Designing a minibinder against a Rhodoplanes elegans carrier domain

How does a small helical protein grip a surface that mixes charge with grease? The site on this carrier domain-containing protein from Rhodoplanes elegans has acidic side chains beside exposed leucine, valine and isoleucine. A binder has to cover nonpolar groups without stranding charges away from water.

The target sequence is: MDGTVMSHLTTPMRILDQAQPATRQEQVMVHPKQTAADQVRAVLCSVVSYEPDEITDDRTLYSLHADELEVDEIAVRLEIEFGVRIGADAVSGDTTVAELIATVVGRLEAA

The starting binder, 82 residues in three helices, is: PRREEAIAILREIAIFILMIYDILEERFGRKITPREKRERRKRVKAEVYEYMEKGEEFSDEVIEELRELLIFLRERIERLKQ

Predicted complex (target, then binder):
Amino acid sequence: MDGTVMSHLTTPMRILDQAQPATRQEQVMVHPKQTAADQVRAVLCSVVSYEPDEITDDRTLYSLHADELEVDEIAVRLEIEFGVRIGADAVSGDTTVAELIATVVGRLEAA
Amino acid sequence: PRREEAIAILREIAIFILMIYDILEERFGRKITPREKRERRKRVKAEVYEYMEKGEEFSDEVIEELRELLIFLRERIERLKQ
């Protein structure tokens, strides 16, 4: 991919060229002792600059300082993490942590 | 319609790049500080947004290049999580 796109995204894309010893932990083993709520909070911690104990159920994504891209990122990460369809319309900055967990759990039960 | 499509793809590209950074850091790299992580995230977003602004016209060729990149990034994430 050496076209015009790559010339503008060189710094971010350099990470893709890093060699990693991929054989040690490539097998993402499901950790069944974590609840869906714990996994949702872990995703939130990856996107926003808060500790897990600061991400309480009643906080909105906007109150956690997620911008519009980060709200979309959270939805995408949860879809990949849980193997469910969430959709961009189901999550907004006004969504609370509790509502996000309920959405994920509901989609898992419907699957 | 081409511009809107390109922007949507570029948003997903940014998201996947940020995910790959996190996966590689968590599994194979040293932990970085929350400040270092915020700065890295800012740089990735800024470069993608700059490209969105400078792309006056997204030709069919550019759109296809963006789609191919998006597919590549998604496949890379899947391989990294296995």

All structures and binding effects here come from calculation, with no measurement behind them. Swaps are always in the binder, and each candidate is compared with the current lead, initially the starting binder.

1. What do I13L, E47D, E65D and L80F do together? Glu47 hydrogen-bonds to target Thr11, Glu65 touches target Gly3 and Val5, and the other two have no steady partner. Predicted affinity is about unchanged, and the lead stays. The binder shifts: Asp47 bonds to target His8, Phe80 meets target Leu16 and Pro21, Leu13 only grazes the surface and Asp65 loses contact. Gains and losses may cancel.

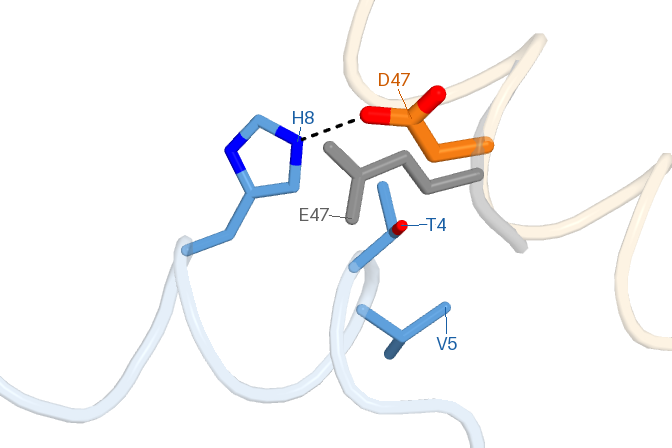
E47D near target Thr4, Val5 and His8, with the old binder laid onto the new pose; the old side chain is gray, the new orange and the target blue. Each close-up shows one of several predicted models, with close polar atoms joined by dashes; the text follows the consensus of the predictions, so the two can differ.

2. How about I17V, F28W, V62A and L73F? Ile17 rests on target Pro12 and Met13, and Leu73 on target Leu16, while Phe28 and Val62 only brush the target. The modelled interaction gets weaker. Val17 trades target Met13 for Ile15, Phe73 adds target Pro12, Trp28 makes no lasting contact and Ala62 remains marginal. Resizing these side chains may spoil the nonpolar fit, though no single swap can be blamed.

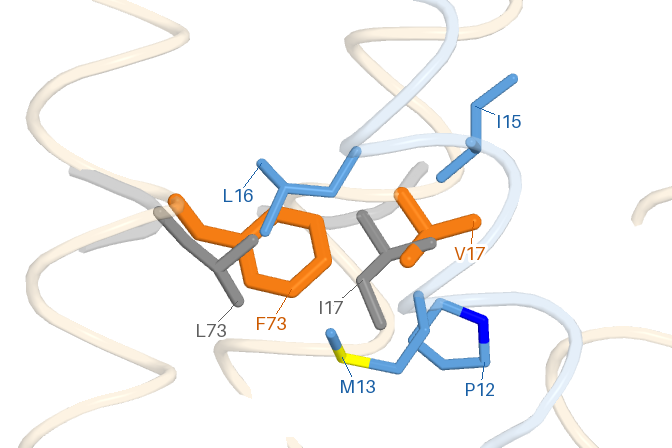
I17V and L73F beside target Pro12, Met13, Ile15 and Leu16.

3. What follows from R11F, M19Q, K45Y and Y51V? Arg11 forms a salt bridge with target Asp72, as Lys45 does with target Asp67 and Glu70. Met19 covers target Arg77 and Ile80, and Tyr51 touches target His8. Predicted affinity is far lower, with no reliable placement of the binder. Removing two positive charges from an acidic patch is a plausible cause.

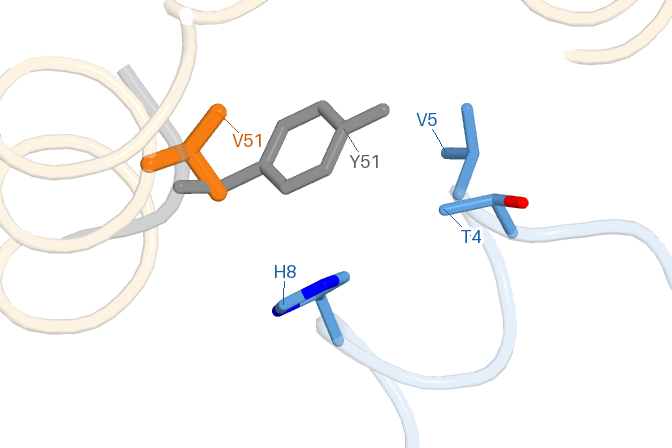
Y51V near target Thr4, Val5 and His8, with the variant laid onto the earlier pose.

4. Where do R27Q, K45M, E65Y and L69I take the design? Arg27 grazes target Gln25 and Glu26, Lys45 holds its two salt bridges, Glu65 touches target Gly3 and Val5, and binder Leu69 lies on target Met6 and Met13. The calculation strongly disfavors this candidate and settles on no dependable pose. Methionine has roughly lysine's reach but no charge, which may be part of the reason.

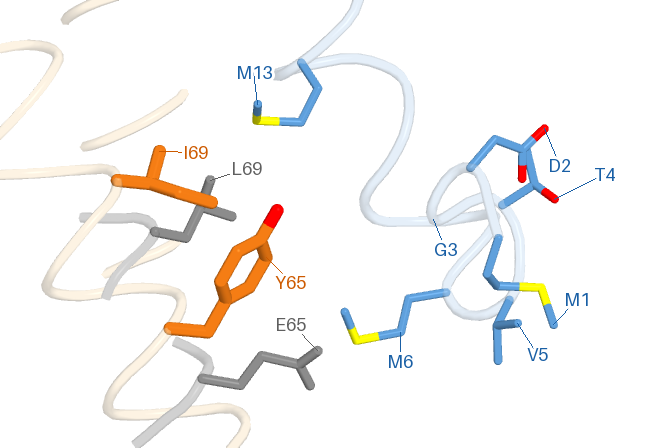
E65Y and L69I near target Gly3, Val5, Met6 and Met13.

5. What happens with R11Y, E47D, Y51K and L69V? Besides its salt bridge, Arg11 bonds to the backbone of target Glu68. The other three touch the target's early residues, including Thr11, His8 and Met13. The set is expected to reduce affinity greatly, and the binding geometry becomes uncertain. Tyrosine cannot replace arginine's charge, and the two smaller-surface replacements at 51 and 69 may also cost packing.

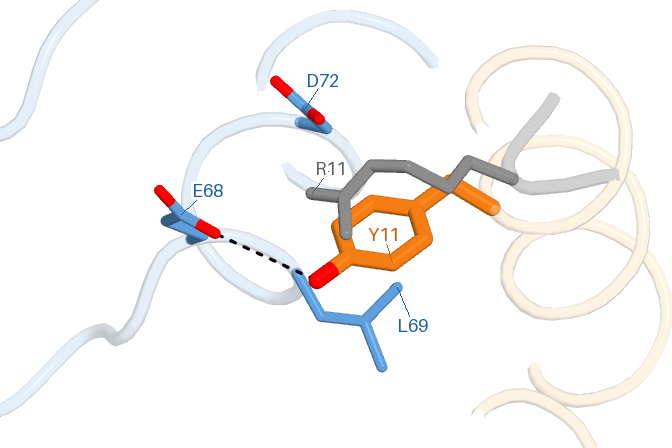
R11Y beside target Glu68, Leu69 and Asp72.

6. What comes of two tyrosines, E12Y and F16Y, in the first helix? Glu12 has no steady partner, and Phe16 just reaches target Val76 and Ile80. Predicted affinity is higher, and this candidate becomes the current lead. Both rings now lie against target Val76, probably covering its nonpolar surface while their hydroxyls stay compatible with water. Losing a negative charge near an acidic helix may help too.

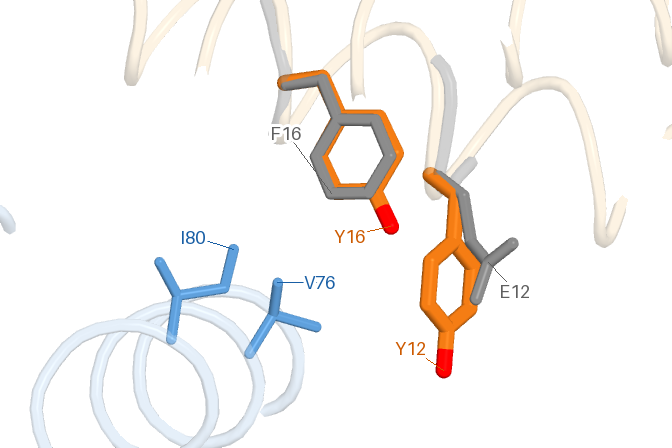
E12Y and F16Y near target Val76 and Ile80.

7. Do A8T and A14G matter? Ala8 sits clear of the target, and Ala14 skims target Leu69. The pair is disfavored by the calculation. Neither new residue holds a contact, and binder Val44 leaves target Pro12 while Tyr51 gains contacts nearby. The contacts explain little, but threonine and glycine both suit a helix less well than alanine.

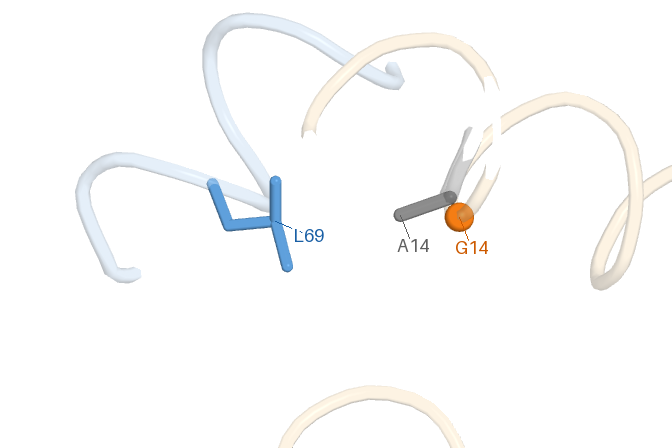
A14G beside target Leu69.

8. What is the effect of M19Q with E56T? Met19 spans target Arg77 and Ile80, whereas Glu56 sits in a loop with no target partner. The modelled interaction weakens. Gln19 keeps target Arg77 but loses Ile80, and Thr56 stays out of contact. A polar amide is probably a poorer cover for isoleucine than methionine is.

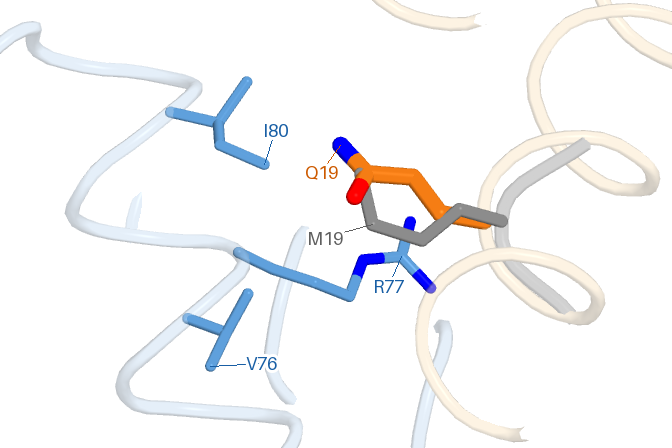
M19Q near target Val76, Arg77 and Ile80.

9. How does the binder respond to I20F and R41P? Ile20 touches target Leu16. Arg41, in the second helix, lies on target Val47 and pairs with Glu70 and Glu73, though it is also near the target's positive Arg77. Predicted affinity is much lower, and no trustworthy complex emerges. Proline removes the charge and tends to break helices, and the bulkier Phe20 could add crowding.

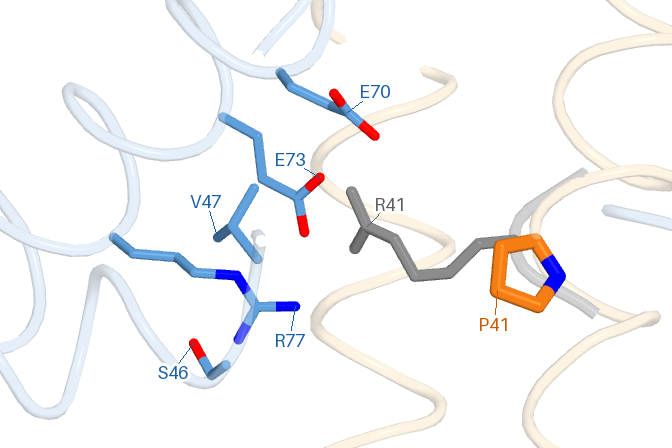
R41P near target Val47, Glu70, Glu73 and Arg77.

10. And I17A with K37L? Ile17 sits against target Pro12 and Met13, and Lys37 hydrogen-bonds to the backbone of target Ser46. The modelled interaction gets far weaker. Ala17 reaches nothing, and Leu37 merely skims target Ser46 and Ser49. Lost nonpolar bulk and a lost hydrogen bond could each contribute.

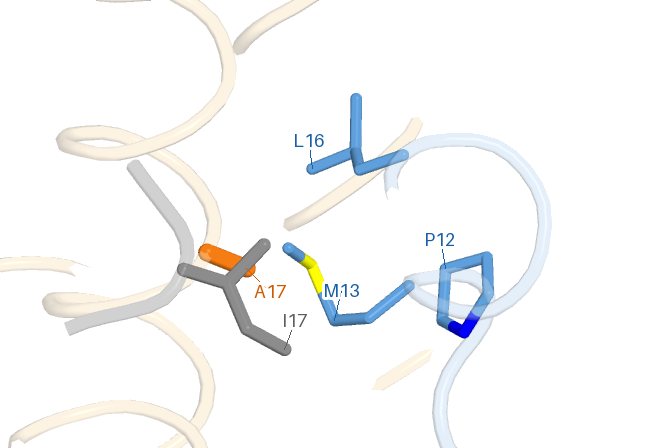
I17A near target Pro12, Met13 and Leu16.

11. What about R41N and K81G? Arg41 bridges target Glu70 and Glu73, and Lys81 leans on target Ile80. These swaps are expected to reduce affinity sharply. Neither replacement keeps a contact, and binder Asp22 now sits close to target Glu73, like charge against like. Asparagine suggests that polarity without arginine's length and charge is not enough, although Gly81 may share the blame.

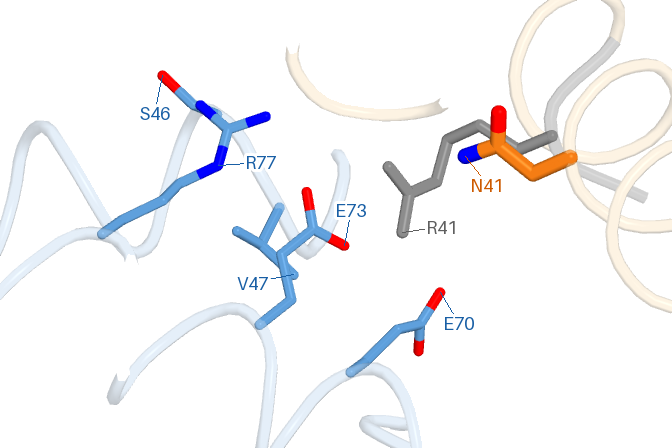
R41N near target Val47, Glu70, Glu73 and Arg77.

12. How do R11P, R27E, E47A and E68D fare? Arg11 engages target Glu68, Leu69 and Asp72, and Glu47 bonds to the backbone of target Thr11. Arg27 lies near the target's similarly charged Arg24, and binder Glu68 has no partner. The calculation heavily disfavors them. The binder moves, Pro11 only grazes target Leu69, and the other three make no steady contact. Two polar anchors are gone, and proline probably distorts the first helix.

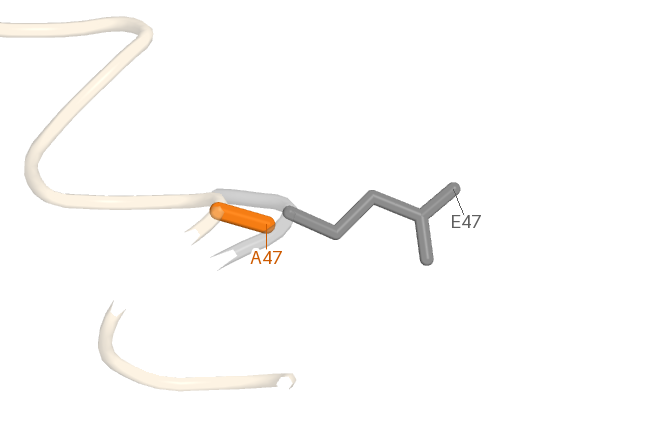
E47A, with the old binder laid onto the new pose and no target residue close enough to draw.

13. What results from R11N, I15K, R41H and E65I? The two arginines pair with the target's acids, Ile15 nestles among target Leu69, Asp72, Glu73 and Val76, and Glu65 bonds to the backbone of target Thr4 and Val5. Predicted affinity is far lower, and the binder cannot be placed with confidence. Lys15 evidently does not make up for the other changes, and burying its charge may itself be costly.

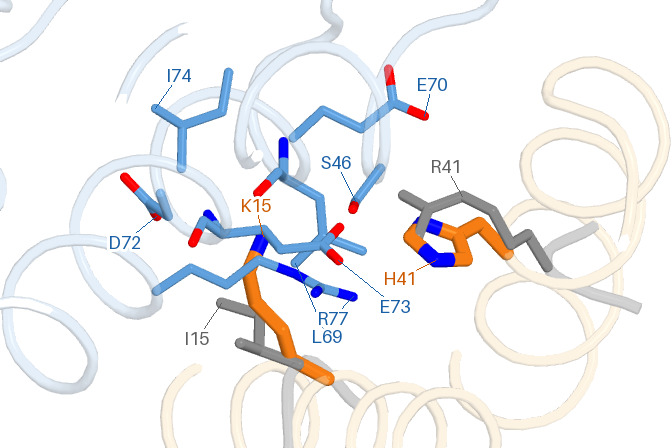
I15K and R41H near target Leu69, Glu70, Asp72 and Glu73, with the variant laid onto the earlier pose.

14. Next, what of E26S, R27E, F28Q and K45Q? Binder Glu26 has no partner, Arg27 is near target Arg24, Phe28 touches target Pro21 and Arg24, and Lys45 pairs with target Asp67 and Glu70. The modelled interaction becomes much weaker. Gln45 retains target Leo69 packing but neither salt bridge, and the other three make no steady contact. As with Tyr45 and Met45, the missing charge is a likely factor, here alongside the loss of Phe28's ring.

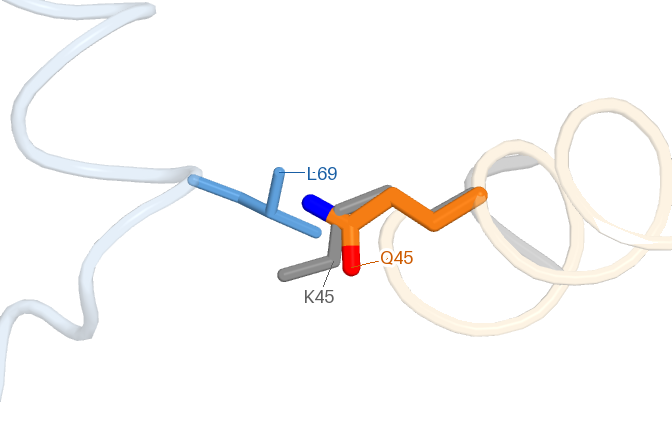
K45Q beside target Leu69, with the old binder laid onto the new pose.

15. What do P34K, R38Q, E78D and K81R bring? Pro34 and Glu78 have no steady partners, Arg38 touches target Ser49, and Lys81 touches target Ile80. The combination is expected to enhance affinity and becomes the current lead. Lys34 bonds to the backbone of target Cys45 and lies along Ser49 and Tyr50. Arg81 adds a bond to the backbone of target Ile80 and a salt bridge with Glu81. Gln38 keeps the old contact, and Asp78 makes none. Longer reach at two edges of the site probably helps, though the credit cannot be divided.

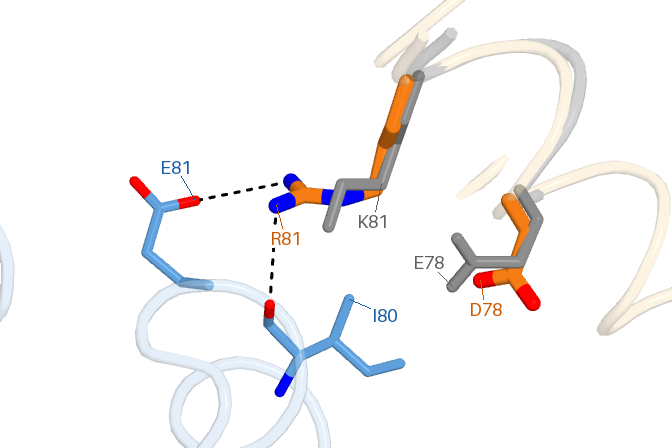
K81R and E78D near target Ile80 and Glu81.

16. How do the aromatic swaps Q38W and E65F play out? Gln38 touches target Ser49, and Glu65 touches target Val5. Predicted affinity is lower. Trp38 spreads over target Val47, Val48 and Ser49, but the binder shifts, Phe65 finds no partner and Leu24 leaves target Ala19. The extra bulk may gain local contact at the expense of overall fit.

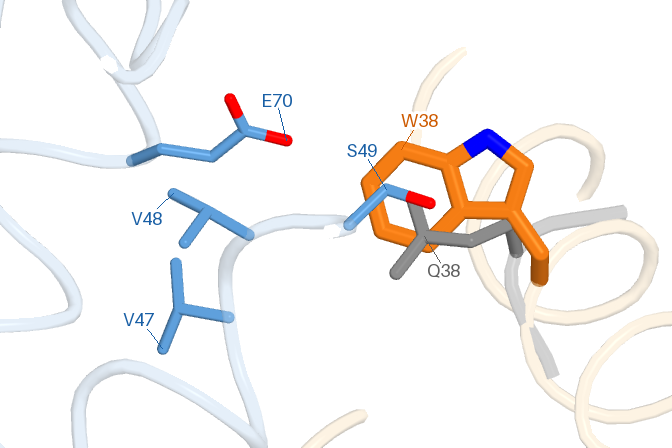
Q38W near target Val47, Val48, Ser49 and Glu70.

The best design overall is candidate 15, carrying E12Y, F16Y, P34K, R38Q, E78D and K81R. Its predicted affinity is far higher than the starting binder's, and its interface is modelled with confidence.

Its sequence is: PRREEAIAILRYIAIYILMIYDILEERFGRKITKREKQERRKRVKAEVYEYMEKGEEFSDEVIEELRELLIFLRERIDRLRQ

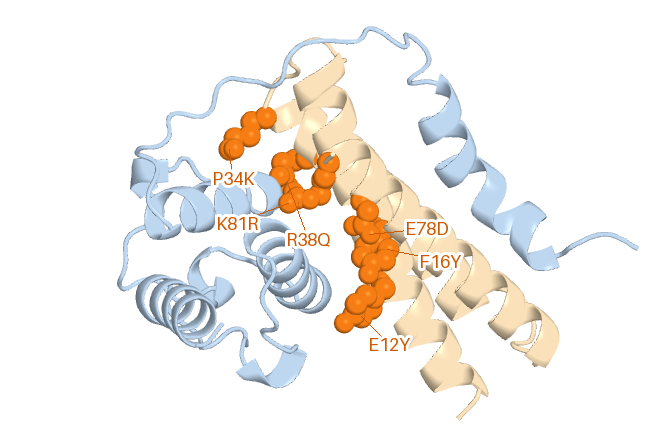
The final complex, with the target pale blue, the binder pale orange and side chains that differ from the start as orange spheres.

So what does this target want? The predictions favor long, positive side chains at binder positions 11, 41 and 45, facing target Asp67, Glu70, Asp72 and Glu73. Every candidate replacing one is strongly disfavored, though always with other swaps present. Binder Asp22 supplies the opposite charge for target Arg77.

Alongside these charges, the predictions favor nonpolar cover: Ile15 and Met19 over target Leu69, Val76 and Ile80, the tyrosine pair at 12 and 16 near target Val76, and Ile17, Leu69 and Leu73 toward target Pro12 and Met13. At the edges they favor long hydrogen-bond donors, with Lys34 and Lys37 reaching the backbone of target Cys45 and Ser46, and Arg81 reaching target Ile80 and Glu81. They argue against neutralizing the central charges, shrinking the nonpolar contacts or making them polar, putting proline or glycine inside the helices, and adding bulk that moves the binder off its seat.